# Editing a minibinder against LexA

The target is the SOS-response transcriptional repressor LexA from Plesiocystis pacifica.

Target sequence: MNAMDQLKQCRPLTARQARVLELIQVMTTERGYPPTRRELRDRLGLKSTTSVQEYLKALQAKGRIQLDAKVGRGIRIMGLLYLEK

Starting binder: EKIVPNKKFMIEEGIKEFAREIFEEGGIELSEEDARWLLLERIFEEMDRHSAEAESEEERERVWKAYDEFIDDNFEEIAEKVWEEVEKLKKEQ

Here is the predicted structure of the unmutated complex.
């Protein structure tokens, strides 16, 4: 289903989604590897990983990360296209 | 002064409003998974609007936490009810 996928990619990040992406970037830079969902939950002060997973799905649908469920630290930031000058 | 989601509104009037808007965006072939995604996006957009009215970073963080907890506590129930309403709209076509 490509029309819906296209629509999702065109939507801008909300302010909260942008903050979550930034947190992923910071934690990855600090450690040299991406955080787990549990680590993100703890850093965000949340009780469960439910909203964390929904944030990750939103970021993936908007093309900002890629999720690999087979890897425990499977969050990959998609930052290559920001290299403009 | 707290800006928090109103669970009663989300059950009675908001469910039908969200369903109508989501159906209009997704059309007759809208899947349950995509409807769920669009619903969550509208909740995130509401969170963004309310957080933008915050007068301090502390207030903004309280808004974000309230919406995160609302999602954790209520999203599955709301998503189920919204999908039921979308299915009714599909059958009316």
């Amino acid at each position: 289903m490509n029309a819906m996928d296209q629509l999702k990619q065109c939507r801008p990040l909300t302010a909260r989604q942008a903050r979550v992406l930034e947190l992923i970037q910071v934690m990855t830079t600090e450690r040299g590897y991406p955080p787990t969902r549990r680590e993100l939950r703890d850093r965000l002060g949340l009780k469960s990983t439910t909203s964390v997973q929904e944030y990750l799905k939103a970021l993936q649908a908007k093309g900002r990360i890629q999720l690999d469920a087979k890897v425990g630290r499977g969050i990959r930031i998609m930052g290559l296209l920001y290299l403009e000058k | 002064e707290k800006i928090v989601p109103n669970k009663k509104f989300m059950i009675e009037e908001g469910i039908k409003e969200f369903a109508r808007e989501i159906f209009e965006e997704g059309g007759i072939e809208l899947s349950e998974e995509d409807a769920r995604w669009l619903l969550l996006e509208r909740i995130f957009e509401e969170m963004d609007r309310h957080s933008a009215e915050a007068e301090s970073e502390e207030e903004r963080e309280r808004v974000w936490k309230a919406y995160d907890e609302f999602i954790d506590d209520n999203f599955e129930e709301i998503a189920e009810k919204v999908w039921e309403e979308v299915e009714k709209l599909k059958k009316e076509q």

All structures and effects on binding here are computed rather than measured, and reflect how a structure prediction model judges the interface.

## Binder helices 3 and 1, near target E54 and M4

Round 1 makes the edit F75L in binder helix 3, and the result scores far above the starting design. The model cannot place the starting binder on the target with any certainty, whereas the edited one docks with L75 against target E54. The smaller leucine may fit where a rigid ring does not, but without a reliable earlier pose that is a guess. F75L is carried forward.

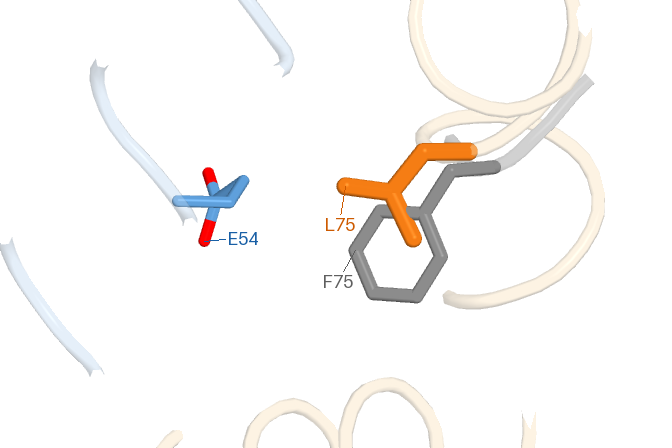
F75L is shown beside target E54, with the old side chain in gray, the new one in orange and the target's residues in blue. Only one of the repeated predictions is pictured each time, with dashes for its possible hydrogen bonds; the text follows the consensus of the predictions, so the two can differ.

Round 2 tries G26K in helix 1, which is predicted to bind worse than the best design so far. Binder G26 only grazes target M4, and the lysine packs against it properly. Elsewhere, though, binder E41 loses its hydrogen bond to target Q17, so the added bulk may shift the binder at the expense of a more useful contact. Glycine stays.

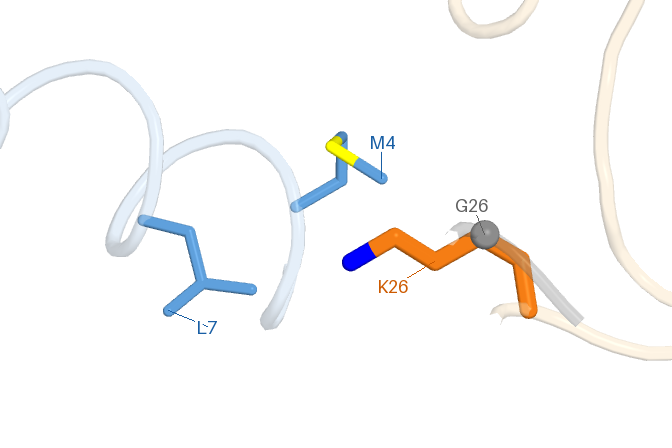
G26K is shown with target M4 and L7.

## Binder helix 2, near target R11, A15 and K62

In round 3, E41Q in helix 2 scores below the best design so far. Binder E41 forms salt bridges with target R11 and K62 and a hydrogen bond with target Q17. Glutamine still lies against R11 and hydrogen bonds to Q17 and K62, but a neutral amide cannot form salt bridges. Since the two side chains are almost the same shape, the missing charge is the likely cost. The edit is dropped.

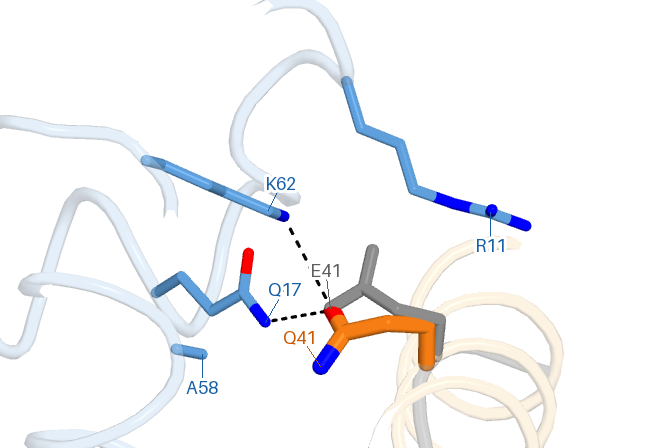
E41Q appears among target R11, Q17, A58 and K62.

Round 4 brings D48Y, further along helix 2, and the calculation strongly disfavors it. Binder D48 rests against target T14 and A15 and hydrogen bonds to the A15 backbone. With tyrosine, the complex has no dependable predicted arrangement. Aspartate is well suited to the exposed backbone NH groups at the start of a helix, and a large ring probably cannot fill that role. D48 is kept.

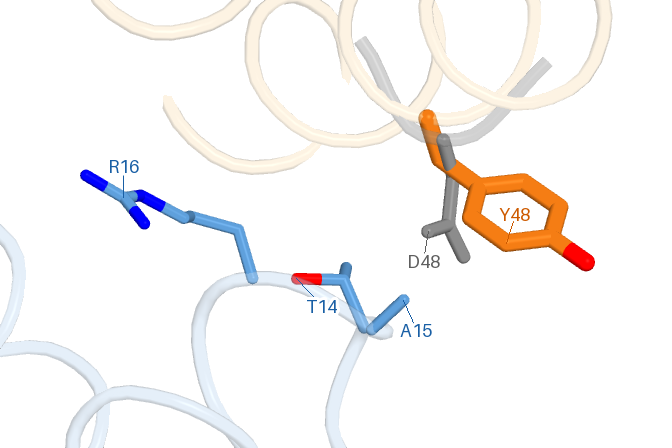
D48Y is drawn next to target T14, A15 and R16.

Round 5 tests E41R, which is expected to reduce affinity sharply. Where the binder's glutamate pairs with target R11 and K62, arginine would put a positive charge beside two others, and the model no longer settles on a pose. Repulsion is a plausible cause, perhaps made worse by the longer side chain. The edit is discarded.

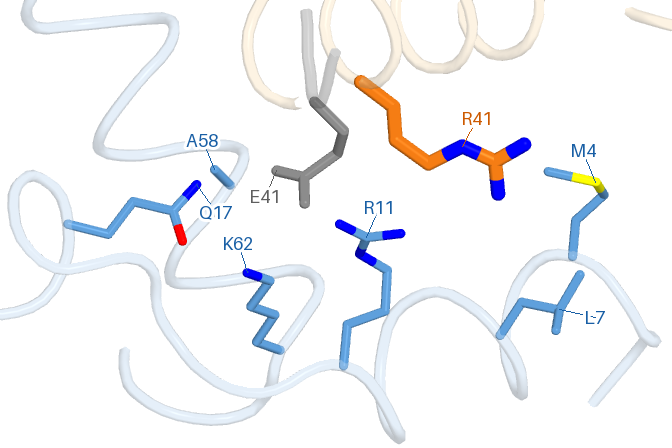
E41R is shown with target M4, L7, R11, Q17, A58 and K62.

With E41K in round 6, the design scores far below the best design so far. Lysine is slimmer than arginine, yet it too leaves the docking uncertain. The series at binder position 41 follows charge: negative does best, neutral worse and positive much worse, as one would expect beside target R11 and K62. E41 remains.

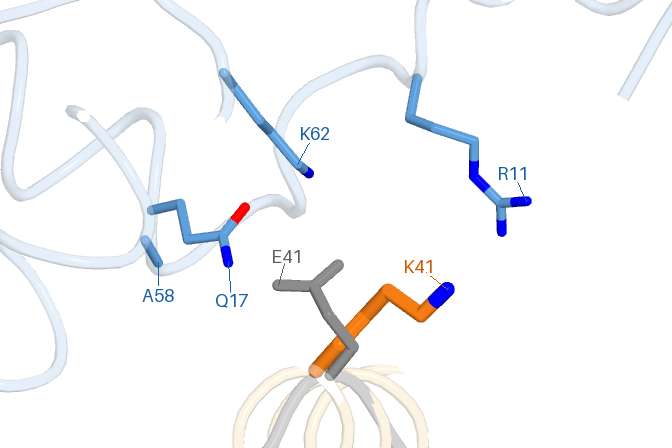
E41K is seen alongside target R11, Q17, A58 and K62.

## Binder helix 2, near target R16 and Y55

Round 7 introduces M47Q in helix 2, and this design is predicted to bind far better. Binder M47 packs against target R16. Glutamine preserves that packing and adds a hydrogen bond to target Y55, while binder W64 comes to rest on target A15. The amide seems to suit this partly polar spot because it offers about the reach of methionine along with a partner for the tyrosine hydroxyl. M47Q joins F75L in the best design so far.

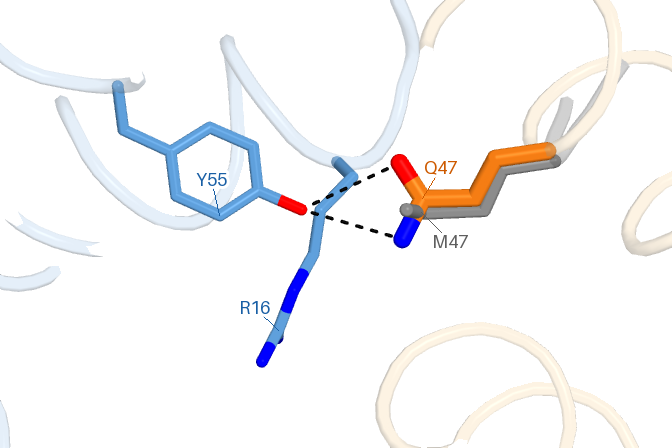
M47Q is drawn with target R16 and Y55.

Round 8's edit, F44N in helix 2, is disfavored by the calculation. Binder F44 lies against target E54 and Y55. Asparagine gives up both contacts for a hydrogen bond to target Q17, and binder R42 ends up near the similarly charged target R11. The new bond apparently does not repay the lost packing and possible repulsion, so the edit is not kept.

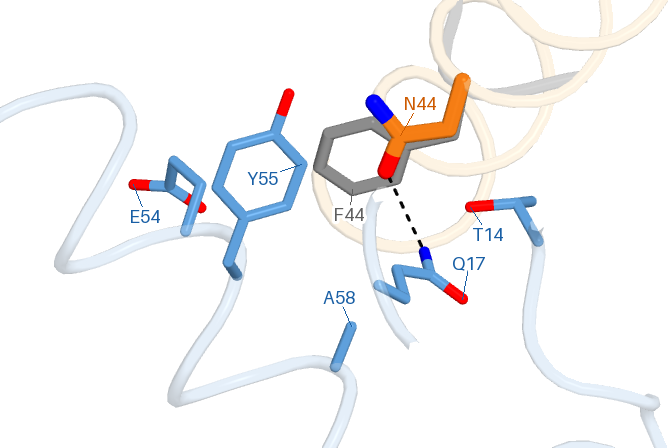
F44N appears with target T14, Q17, E54, Y55 and A58.

F44A, in round 9, also scores below the best design so far. Alanine falls short of target E54 and Y55 and merely brushes target T14 and Q17. Because this edit removes the ring without adding a polar group, it suggests that the ring's packing is valuable in itself. Phenylalanine stays.

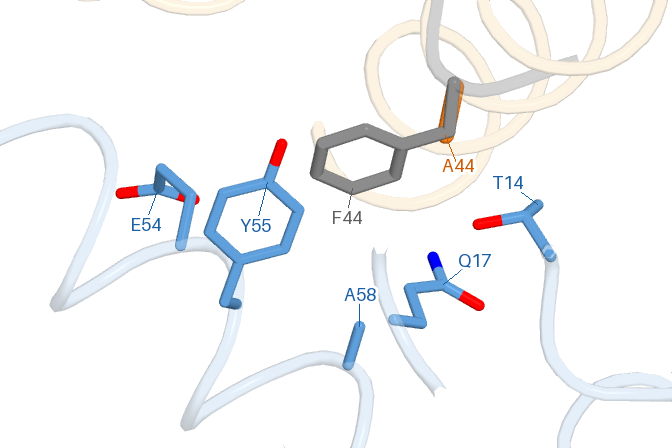
F44A is shown among target T14, Q17, E54, Y55 and A58.

Round 10 tries F44Y, and predicted binding is worse. Tyrosine keeps the contact with target Y55 but loses the one with target E54. An aromatic ring alone is evidently not enough, and the extra hydroxyl may push it out of the position where it covers both residues. The binder keeps F44.

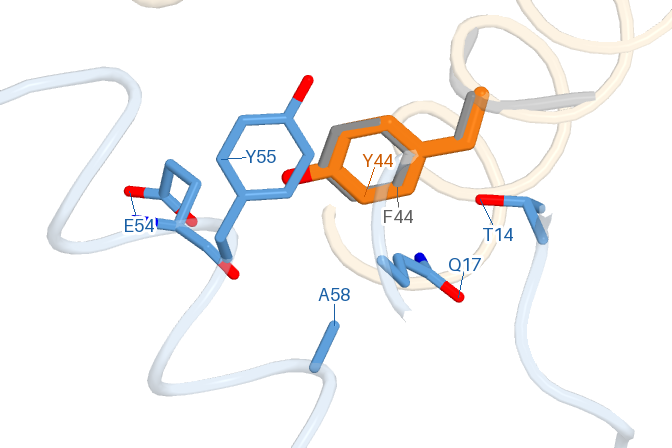
F44Y is pictured with target T14, Q17, E54, Y55 and A58.

## Binder helix 2, facing target E54

In round 11, L40S in helix 2 is expected to enhance affinity. Binder L40 simply packs against target E54, while serine stays in contact and adds a hydrogen bond to it. On helix 3, binder I71 and L75 both gain packing against target T50. A hydroxyl is a better partner for a carboxylate than a hydrocarbon is, and the smaller side chain may also let the neighboring helix settle closer. L40S is carried forward with F75L and M47Q.

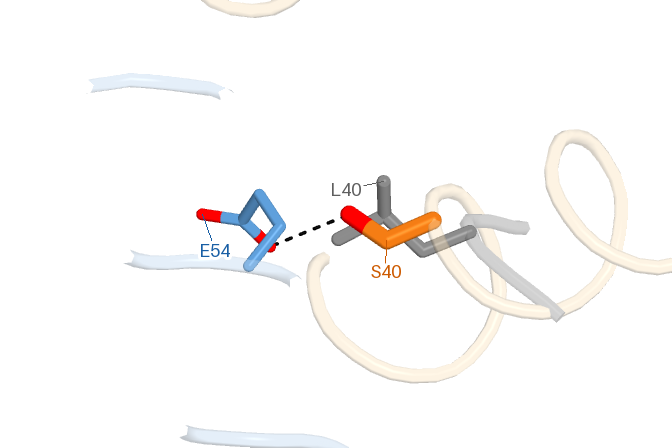
L40S is drawn beside target E54.

Round 12 makes the edit S40Y, which scores far below the best design so far. Tyrosine still touches target E54 but makes no hydrogen bond to it. Binder R36 loses its salt bridge to that same glutamate, and binder I71 comes off target T50. R36 also moves away from the positive charge of target K57, but any relief seems too small to compensate. The ring probably wedges the surfaces apart, and serine is retained.

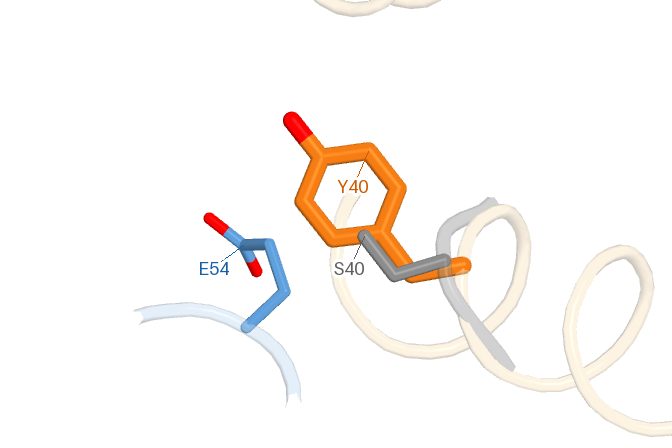
S40Y is shown next to target E54.

## Binder helices 2 and 3, around target R16, E54 and Y55

Round 13 puts D68E into helix 3, leaving predicted binding essentially unchanged. Binder D68 forms a salt bridge with target R16, packs against target L46 and Y55, and hydrogen bonds to Y55. Glutamate does all of this and also reaches target S51, while binder W64 loses its contact with target A15. The site appears to accept either length of acid. With no clear gain, D68 stays.

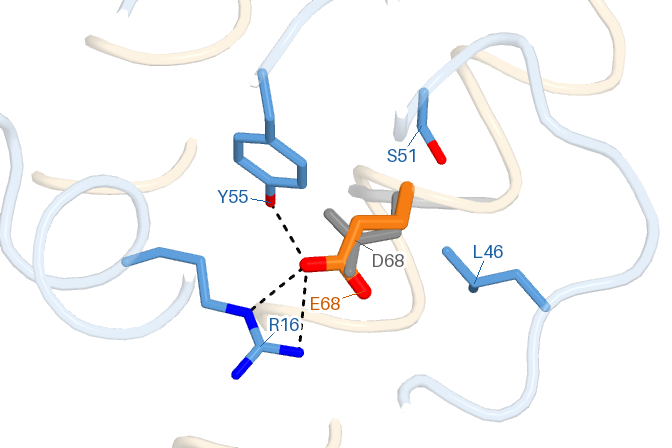
D68E appears with target R16, L46, S51 and Y55.

The calculation strongly disfavors round 14's edit, Q47I. The binder's glutamine packs against target R16 and hydrogen bonds to target Y55, whereas isoleucine hardly reaches either. Packing also disappears between binder S40 and target E54, and between binder W64 and target A15, although binder D48 gains some against A15. Together with the methionine result, this suggests that position 47 benefits from both reach and a polar tip, and the shorter, branched isoleucine offers neither. Q47 is kept.

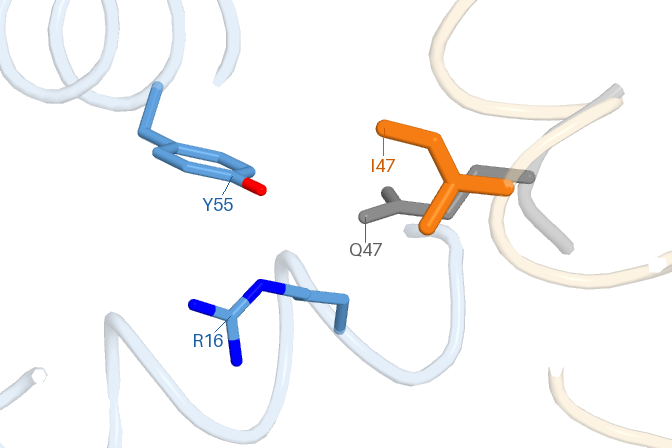
Q47I is pictured beside target R16 and Y55.

Round 15 tests D68G, which is predicted to bind much worse. Removing the side chain removes its contacts with target R16, L46 and Y55, leaving a backbone hydrogen bond to target S51. Binder S40, W64 and I71 lose their packing against target E54, A15 and T50, respectively, and a new contact between binder E25 and target L7 does not make up for it. Since glutamate is tolerated here, losing the acidic side chain is the likely problem, and glycine may also loosen the helix. The edit is dropped.

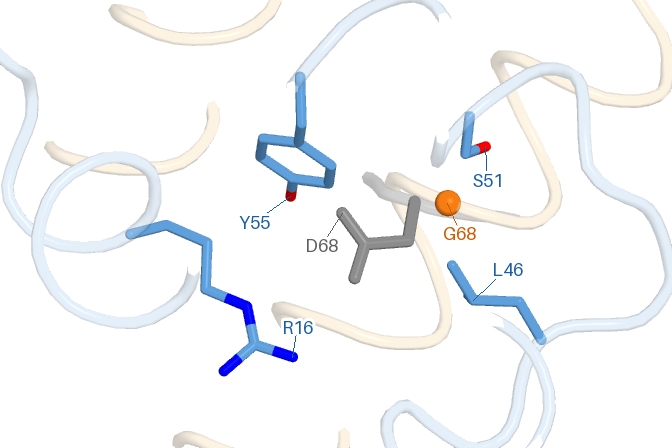
D68G is drawn among target R16, L46, S51 and Y55.

In round 16, S40N scores below the best design so far. Like serine, asparagine touches target E54 and hydrogen bonds to it, so the local contacts do not explain the difference. Binder I71 does lose target T50, a contact also absent with leucine or tyrosine at position 40. That pattern hints that serine's small size matters as well as its hydrogen bond. S40 remains.

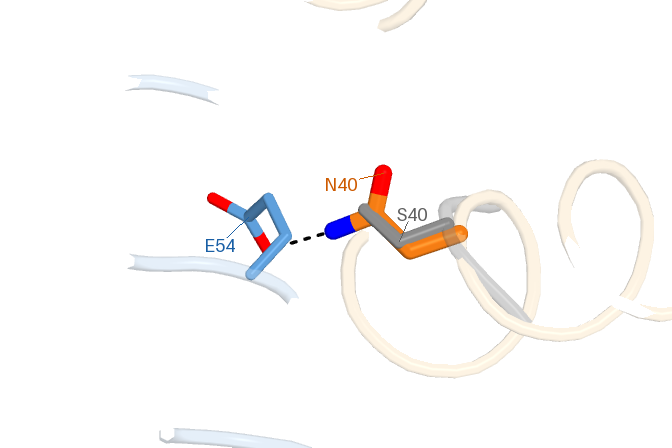
S40N is seen with target E54.

## The whole interface

The best design overall comes from round 11. It carries F75L, M47Q and L40S, scores far above the start and has a confidently predicted interface.

Final binder: EKIVPNKKFMIEEGIKEFAREIFEEGGIELSEEDARWLLSERIFEEQDRHSAEAESEEERERVWKAYDEFIDDNLEEIAEKVWEEVEKLKKEQ

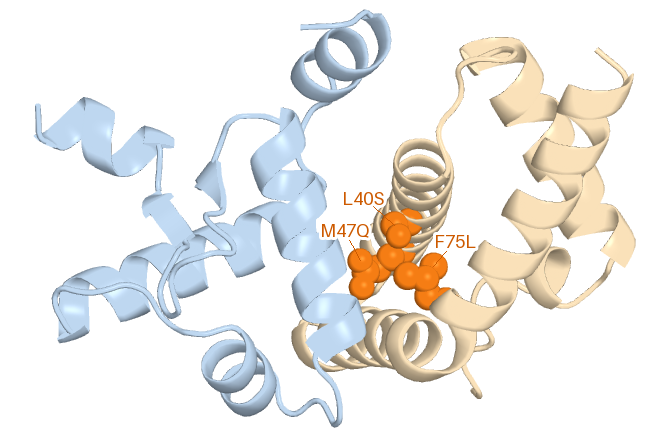
The final complex shows the target in pale blue and the binder in pale orange, with the side chains changed by L40S, M47Q and F75L as orange spheres.

The predictions favor a binder that meets LexA with helices 2 and 3 and brings acids to its basic residues. Binder position 41 calls for a negative charge beside target R11 and K62, and position 68 for either acid near target R16 and Y55. Binder D48 supplies a compact partner for the backbone of target A15. In the final model, binder D34 and E45 also pair with target K8 and R11, respectively, and binder D72 hydrogen bonds to target S48 and S51, though no round tests these.

For packing, the calculation prefers phenylalanine at binder position 44, against target E54 and Y55, and leucine over phenylalanine at position 75. Binder W37 lies across target K8, R11, K57, A58, A61 and K62, and binder W64 covers target A15, R16 and R19, although both tryptophans are untested. Among these packing residues, polar side chains of suitable size are favored: glutamine at binder position 47 to reach target Y55, and a small serine at position 40 to meet target E54.

The changes to avoid in the binder, according to the predictions, are a neutral or positive residue at 41, added bulk at 40, tyrosine at 48, lysine at 26, isoleucine at 47, glycine at 68, and removing or hydroxylating the ring at 44.